The starting design was a 66-residue minibinder that lay with its second and third helices against the target, a thioredoxin family protein from Pseudomonas. All structures and outcomes described here were computed, and none was measured.

Target sequence: MPEMTILEDVQAARQQLQPVPRPRPCVVLLHVEHCPPCKQLHPEVERVARVTPDVDFFSFQAEGQDALCEELGVVGFPAQVFTDCQGNQNAVVGTNWTRINSALDKLLPEHLRLKPRSP

Starting binder: MTDEEVIELLMRLMKEYATNENDPFVAGLLISAMDGLESAGLVSAEAGRELYDRIYDFVYERRRNR

The two are predicted to dock like this:
Amino acid sequence: MPEMTILEDVQAARQQLQPVPRPRPCVVLLHVEHCPPCKQLHPEVERVARVTPDVDFFSFQAEGQDALCEELGVVGFPAQVFTDCQGNQNAVVGTNWTRINSALDKLLPEHLRLKPRSP
Amino acid sequence: MTDEEVIELLMRLMKEYATNENDPFVAGLLISAMDGLESAGLVSAEAGRELYDRIYDFVYERRRNR
């Protein structure tokens, strides 16, 4: 089953976060150490990744990456950056599953959309 | 409370508690709280977007002025 791929450095993260057309949409989970909401959210996103095979899921520890975060419009953690096949990007900060599911649904054609995913 | 009163309260908390080390945490908590208020119908979606924009400006203006 698909799992989240860990991006090991900022170059790998920037490659996945490029706002360019791609064959598959992706989600990049941005997290930092000593972040209780990040620890709560991470396994929930892993569960969603296992049931969402048409989307590639990645995680990146964004400690010290102010420049990348400013470019993405990310002000806090946890955050998820959703990139569709056209390269359109949207970021969701926090743990609000209504907003997370809405962003995920926009990555997929309607016939592939699942019922709302919540923890 | 009105939308503006909520935004002003949350921005006051951001300014009072955020440090260079913790501002991503404080921002995430305040955005999550505002999302909850919006979901409960207590503030508008416009208020949520306004709060986000004010937090973004505060965080990145501070970082540029260090």

Much of the binder gathered around the target's loop from Gly73 to Phe77. On helix 2, Pro24 rested on that loop's Phe77 and Ala27 on its Val75, while Phe25 and Ile31 reached nonpolar target residues to either side. From helix 3, Tyr52, Ile55 and Tyr56 surrounded the same valine, and Tyr52, Tyr56 and Tyr60 hydrogen-bonded to the target's backbone. Salt bridges flanked this centre: binder Asp35 and Glu38 paired with target Arg99, and binder Arg63 and Arg64 with target Asp66 and Glu70, respectively.

Each round edited the binder and was compared with the baseline, the best design up to that point.

## Round 1: Tyr52→Met

Tyr52→Met weakened predicted binding. The tyrosine had packed against target Val75 and Val93 and hydrogen-bonded to the backbone of Gly73. Methionine is nonpolar but has neither ring nor hydroxyl, which may explain the loss. The variant could not be placed reliably, and the baseline stood.

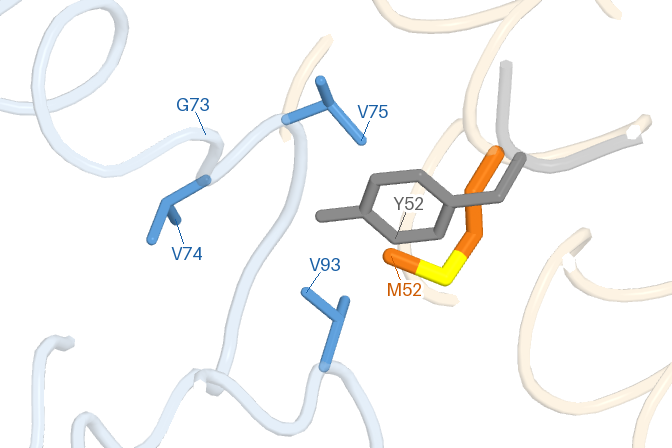
Tyr52→Met near target Gly73, Val75 and Val93, with the old side chain gray, the new one orange and target residues blue. Only one of the repeated predictions is pictured each time, with dashes for its possible hydrogen bonds; only those that persist from model to model count as bonds in the text.

## Round 2: Tyr56→His

With Tyr56→His, computed binding went down, and the edit was dropped. Tyr56 had covered target Gly73 and Val75 while bonding to the backbone of Glu70. Histidine's position was uncertain, but a shorter, more polar side chain would probably struggle to do both.

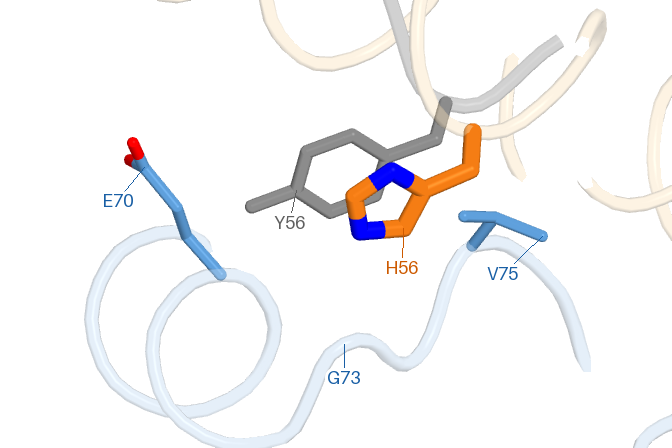
Tyr56→His beside target Glu70, Gly73 and Val75.

## Round 3: Ala27→Val and Ser32→Val

Ala27→Val and Ser32→Val together were predicted to be harmful and were not kept. Ala27 had sat against target Val75, while Ser32 only grazed Gly94 and Thr95. Branched valines may have crowded the interface, though no dependable arrangement emerged to show whether either did.

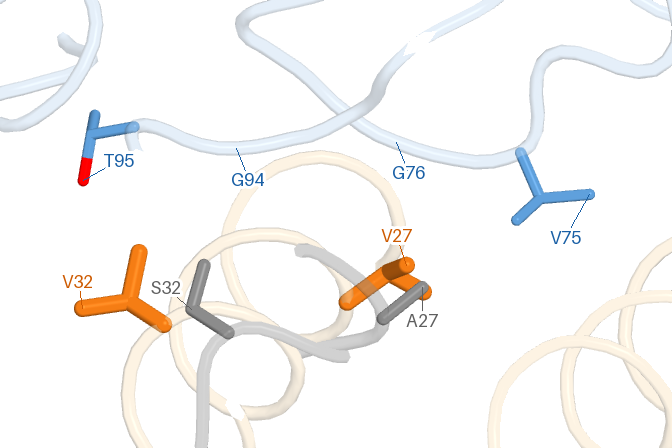
Ala27→Val and Ser32→Val with target Val75, Gly76, Gly94 and Thr95.

## Round 4: Ile31→Trp and Tyr52→Trp

Predicted affinity fell with Ile31→Trp and Tyr52→Trp. Both original residues had leaned on target Val93, so two large indole rings may have been too much for that space. The modelled binding mode was unclear, and the starting design remained the baseline.

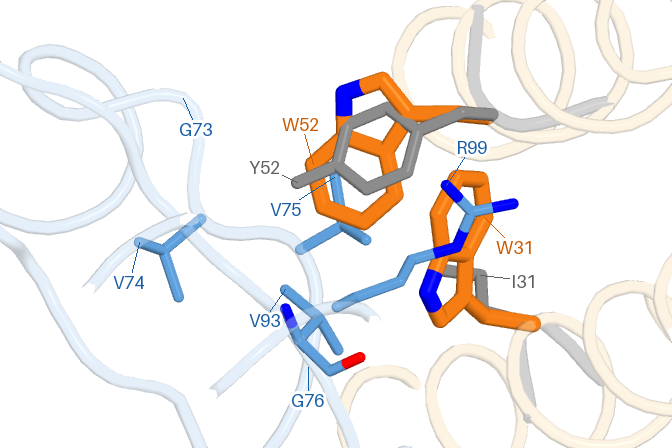
Ile31→Trp and Tyr52→Trp, laid onto the baseline's pose, near target Gly73, Val75 and Val93.

## Round 5: Tyr52→Trp and Tyr60→His

The variant carrying Tyr52→Trp and Tyr60→His was predicted to bind worse and was set aside. Tyr60 had hydrogen-bonded to the target backbone at Glu70 and Val74, and Tyr52 at Gly73. Removing both hydroxyls plausibly loosened helix 3, but the new contacts could not be established.

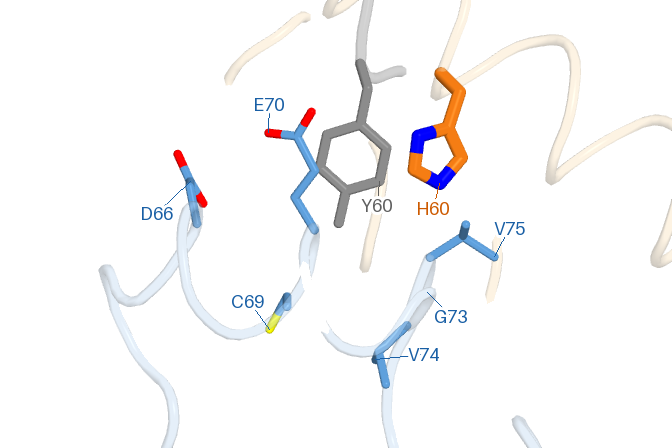
Tyr60→His near target Glu70, Gly73 and Val74.

## Round 6: Asp35→Trp

Asp35→Trp left predicted binding about the same, so the baseline was retained. The aspartate had touched target Asn96 and formed a salt bridge with Arg99, which uncharged tryptophan cannot do. With no trustworthy placement for the variant, the contacts did not explain this tolerance.

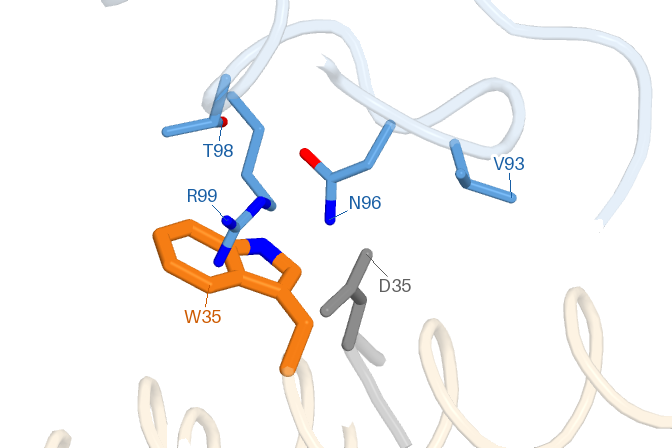
Asp35→Trp beside target Val93, Asn96 and Arg99.

## Round 7: Pro24→Met

Pro24→Met made predicted binding much stronger and was carried into a new baseline. Proline had touched only target Phe77, whereas methionine lay along Val75, Gly76 and Phe77. Its longer, flexible side chain probably covered more of this nonpolar loop. The gain came even though binder Phe25, Ala27 and Ile31 lost their packing against target Cys35, Val75 and Val93, respectively.

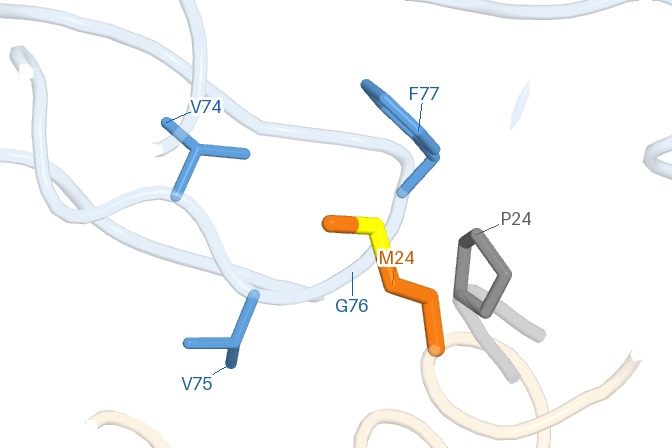
Pro24→Met against target Val75, Gly76 and Phe77.

## Round 8: Tyr56→Phe and Tyr60→Gly

After Tyr56→Phe and Tyr60→Gly, computed binding went down sharply, and neither edit was kept. Both tyrosines had hydrogen-bonded to the target's backbone. Phe56 retained only the contact with target Val75, and Gly60 made no lasting contact in place of tyrosine's packing on Cys69, Glu70 and Val74.

The binder also moved. Tyr52 lost its hold on target Gly73 and Val75, and Glu38 its salt bridge to target Arg99. Met24, Ile31 and Ser32 found new contacts, apparently too little to compensate. Glycine also tends to destabilize helices, which may have added to the cost.

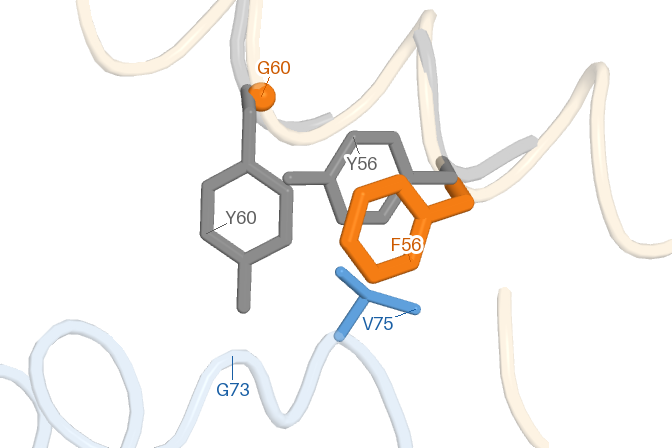
Tyr56→Phe and Tyr60→Gly near target Gly73 and Val75, with the old binder laid onto the new pose.

## Round 9: Ile31→Trp and Asp35→Ser

Ile31→Trp with Asp35→Ser was predicted to be very harmful, leaving the baseline unchanged. Ile31 had only brushed target Val75 and Val93, while Asp35 had paired with Arg99. Added bulk or lost charge could have been responsible, and the variant's geometry was too uncertain to tell.

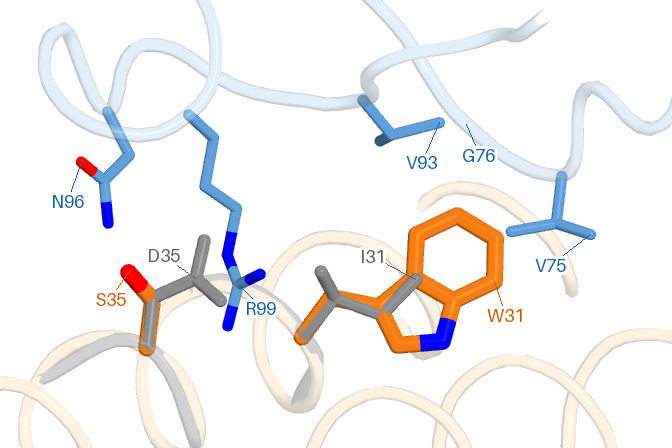
Ile31→Trp and Asp35→Ser, laid onto the baseline's pose, near target Val75, Val93 and Arg99.

## Round 10: Ser39→Asn

Predicted affinity fell steeply with Ser39→Asn, which was discarded. Ser39 had made no consistent contact with the target, and the variant had no reliable placement, so the contacts offered no explanation.

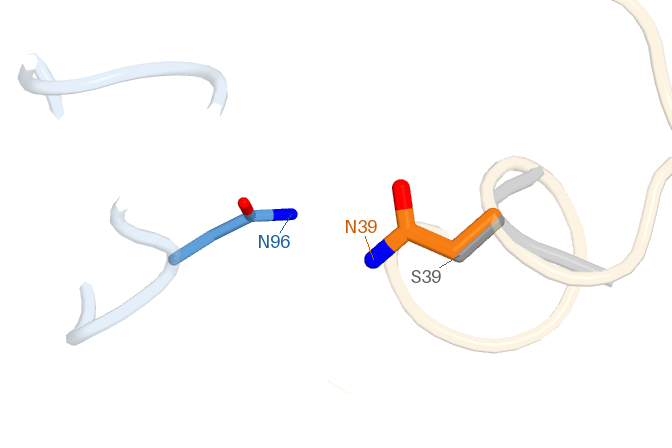
Ser39→Asn, laid onto the baseline's pose, with target Asn96.

## Round 11: Met24→Ile and Tyr60→Met

Met24→Ile and Tyr60→Met raised predicted affinity, and both entered the baseline. Ile24 kept target Val75 and Phe77 and exchanged Gly76 for Cys69. Met60 rested on target Gly73, giving up tyrosine's backbone hydrogen bonds and its packing on Cys69, Glu70 and Val74.

The binder shifted as well. On helix 2, Phe25, Leu29 and Ile31 gained contacts with target Val32, Pro37 and Val93, respectively. On helix 3, Tyr52 and Tyr56 lost their backbone bonds, and Ile55 left target Val75. Broader nonpolar packing by helix 2 may have outweighed those losses, though neither edit could be credited alone.

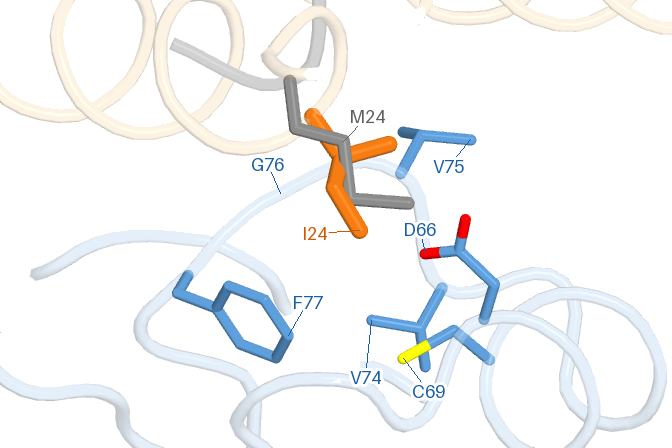
Met24→Ile among target Cys69, Val75, Gly76 and Phe77.

## Round 12: Gly48→Ser

The Gly48→Ser variant was predicted to bind far worse and went no further. Gly48 had been just within reach of target Arg99. Even a small side chain might have crowded that spot or disturbed the binder's own packing, but no clear arrangement was found to support either idea.

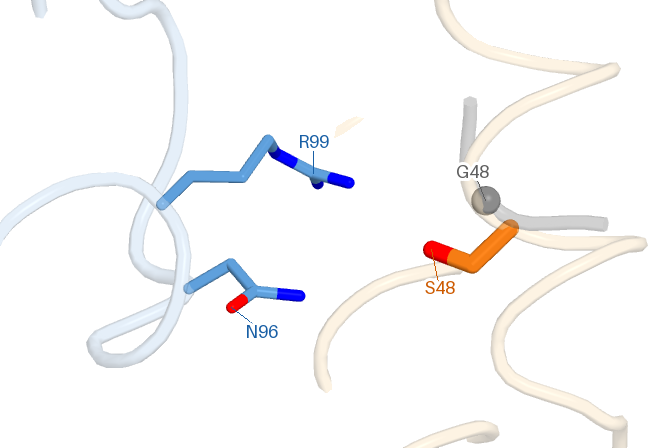
Gly48→Ser near target Asn96 and Arg99.

## Round 13: Asp35→Leu and Gly48→Gln

Predicted binding was much weaker with Asp35→Leu and Gly48→Gln, so the baseline held. Asp35 had been bonding to the backbone of target Thr95, touching Asn96 and pairing with Arg99. Leucine's side chain cannot form such polar bonds, and glutamine added bulk near the same arginine. The variant's placement was doubtful, and since serine at 48 had been costly alone, the loss could not be pinned on leucine.

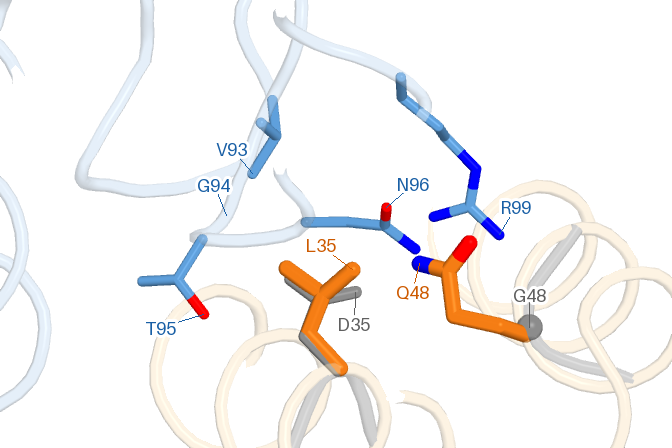
Asp35→Leu and Gly48→Gln, laid onto the baseline's pose, near target Thr95, Asn96 and Arg99.

## Round 14: Phe25→Tyr

With Phe25→Tyr, computed binding went up, and the variant became the baseline. Phenylalanine had packed against target Val32 and Cys35, whereas tyrosine hydrogen-bonded to the backbone of His34. The residues differ only by a hydroxyl, which probably supplied a partner for an exposed backbone group on this loop.

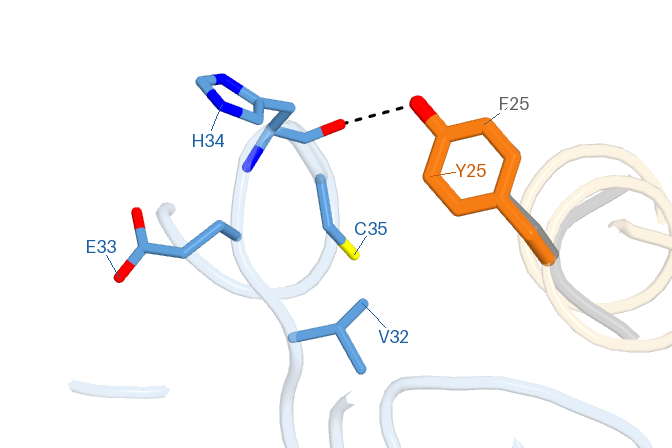
Phe25→Tyr beside target Val32, Glu33, His34 and Cys35.

## Round 15: Ile31→Phe and Ser32→Leu

Ile31→Phe and Ser32→Leu brought a large fall in predicted affinity and were rejected. Ile31 had been resting on target Val93, and Ser32 on Pro37. Enlarging both may have pushed helix 2 away, although the variant could not be positioned well enough to check.

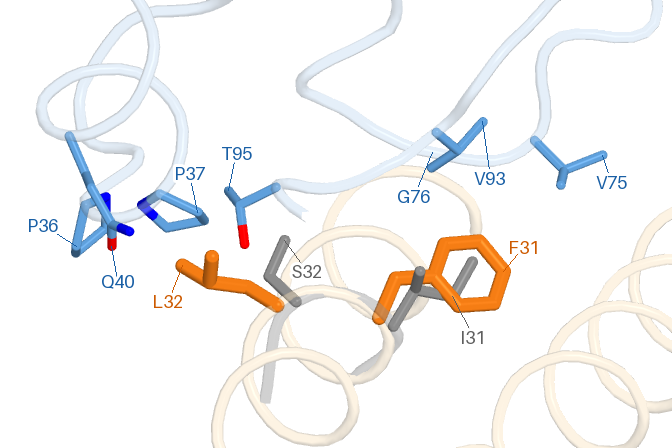
Ile31→Phe and Ser32→Leu, laid onto the baseline's pose, near target Pro37, Val75 and Val93.

## Round 16: Tyr52→Glu

Tyr52→Glu was predicted to be strongly harmful and was not adopted. By now Tyr52 lacked its original hydrogen bond but still packed on target Val75 and Val93. Glutamate's location was unresolved, but a charge would suit those valines poorly. Together with the earlier methionine result, this suggested that the ring itself mattered.

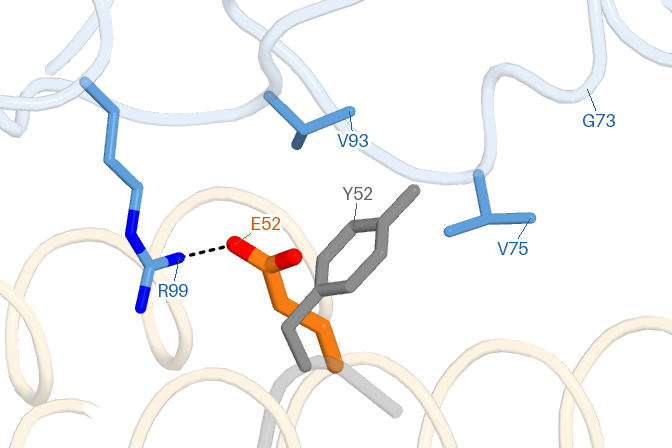
Tyr52→Glu with target Gly73, Val75, Val93 and Arg99.

## Round 17: Tyr25→Glu

Computed binding went far down with Tyr25→Glu, and tyrosine stayed. It had bonded to the backbone of target His34. The variant gave no convincing structure, but glutamate is shorter, lacks the ring shared by phenylalanine and tyrosine, and might be repelled by target Glu33.

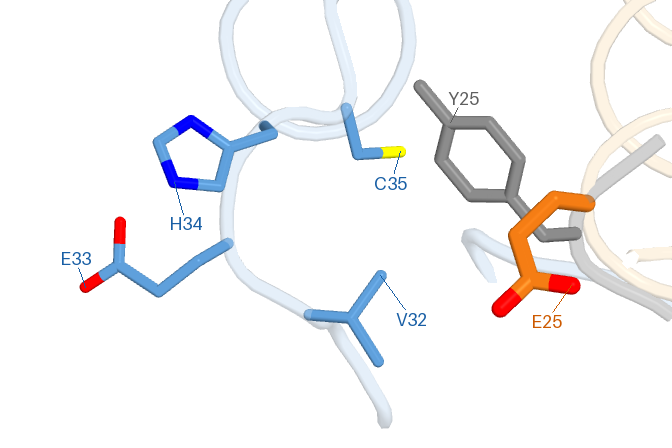
Tyr25→Glu beside target Val32, Glu33, His34 and Cys35.

## Round 18: Met60→Phe

Met60→Phe left predicted binding much weaker, and the baseline was kept. Methionine had lain against target Gly73, while phenylalanine's contacts could not be determined. Tyrosine had fitted here earlier, so size alone was an unlikely cause. Perhaps a rigid ring without a hydroxyl suited the shifted binder poorly.

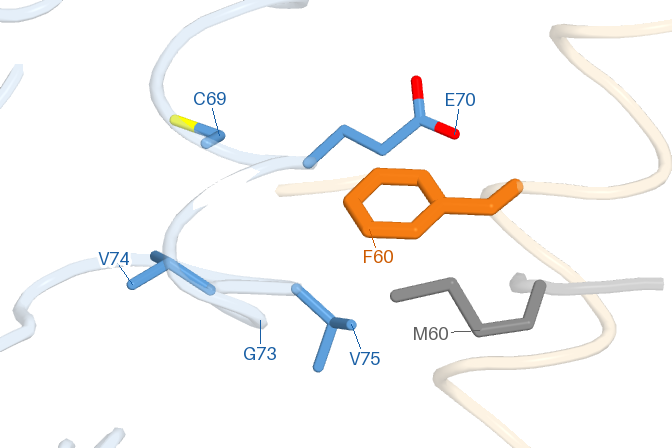
Met60→Phe near target Cys69, Glu70, Gly73 and Val75.

## What the target wants from a binder

The best design came from round 14. It carried Pro24→Ile (by way of methionine), Phe25→Tyr and Tyr60→Met, and was predicted to bind far better than the start, with a confidently modelled interface.

Final binder: MTDEEVIELLMRLMKEYATNENDIYVAGLLISAMDGLESAGLVSAEAGRELYDRIYDFVMERRRNR

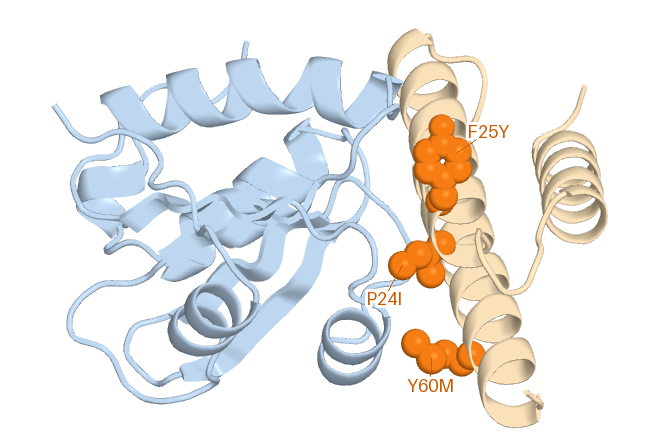
The whole final complex, with the target pale blue, the binder pale orange and side chains that differ from the start as orange spheres.

The predictions favor nonpolar cover for the target's Val75 and its surroundings. Binder position 24 did well with a sizeable nonpolar side chain, methionine or isoleucine, reaching target Val75 and Phe77. Tyr52, Tyr56 and Val59 also gathered on that valine, and every variant replacing either tyrosine was predicted to bind worse. Ile31 and Tyr52 covered target Val93, while Leu29 and Ser32 met target Pro37. At 60, methionine was favored over phenylalanine alongside Ile24.

Around this centre, the predictions favor polar partners, most clearly Tyr25 for the backbone of target His34. Binder Asp35 and Glu38 paired with target Arg99, which also bonded to the backbone of binder Ala45, and binder Arg63 paired with target Asp66. Those salt bridges were not shown to be essential, since Asp35→Trp had been predicted to be harmless early on. Binder Arg49 lay near the like-charged target Arg99 and went untested.

The predictions argue against glutamate at binder positions 25 and 52, asparagine at 39, and adding a side chain at Gly48. Larger residues at 27, 31 and 32 also look best avoided, though they were tried only in paired edits.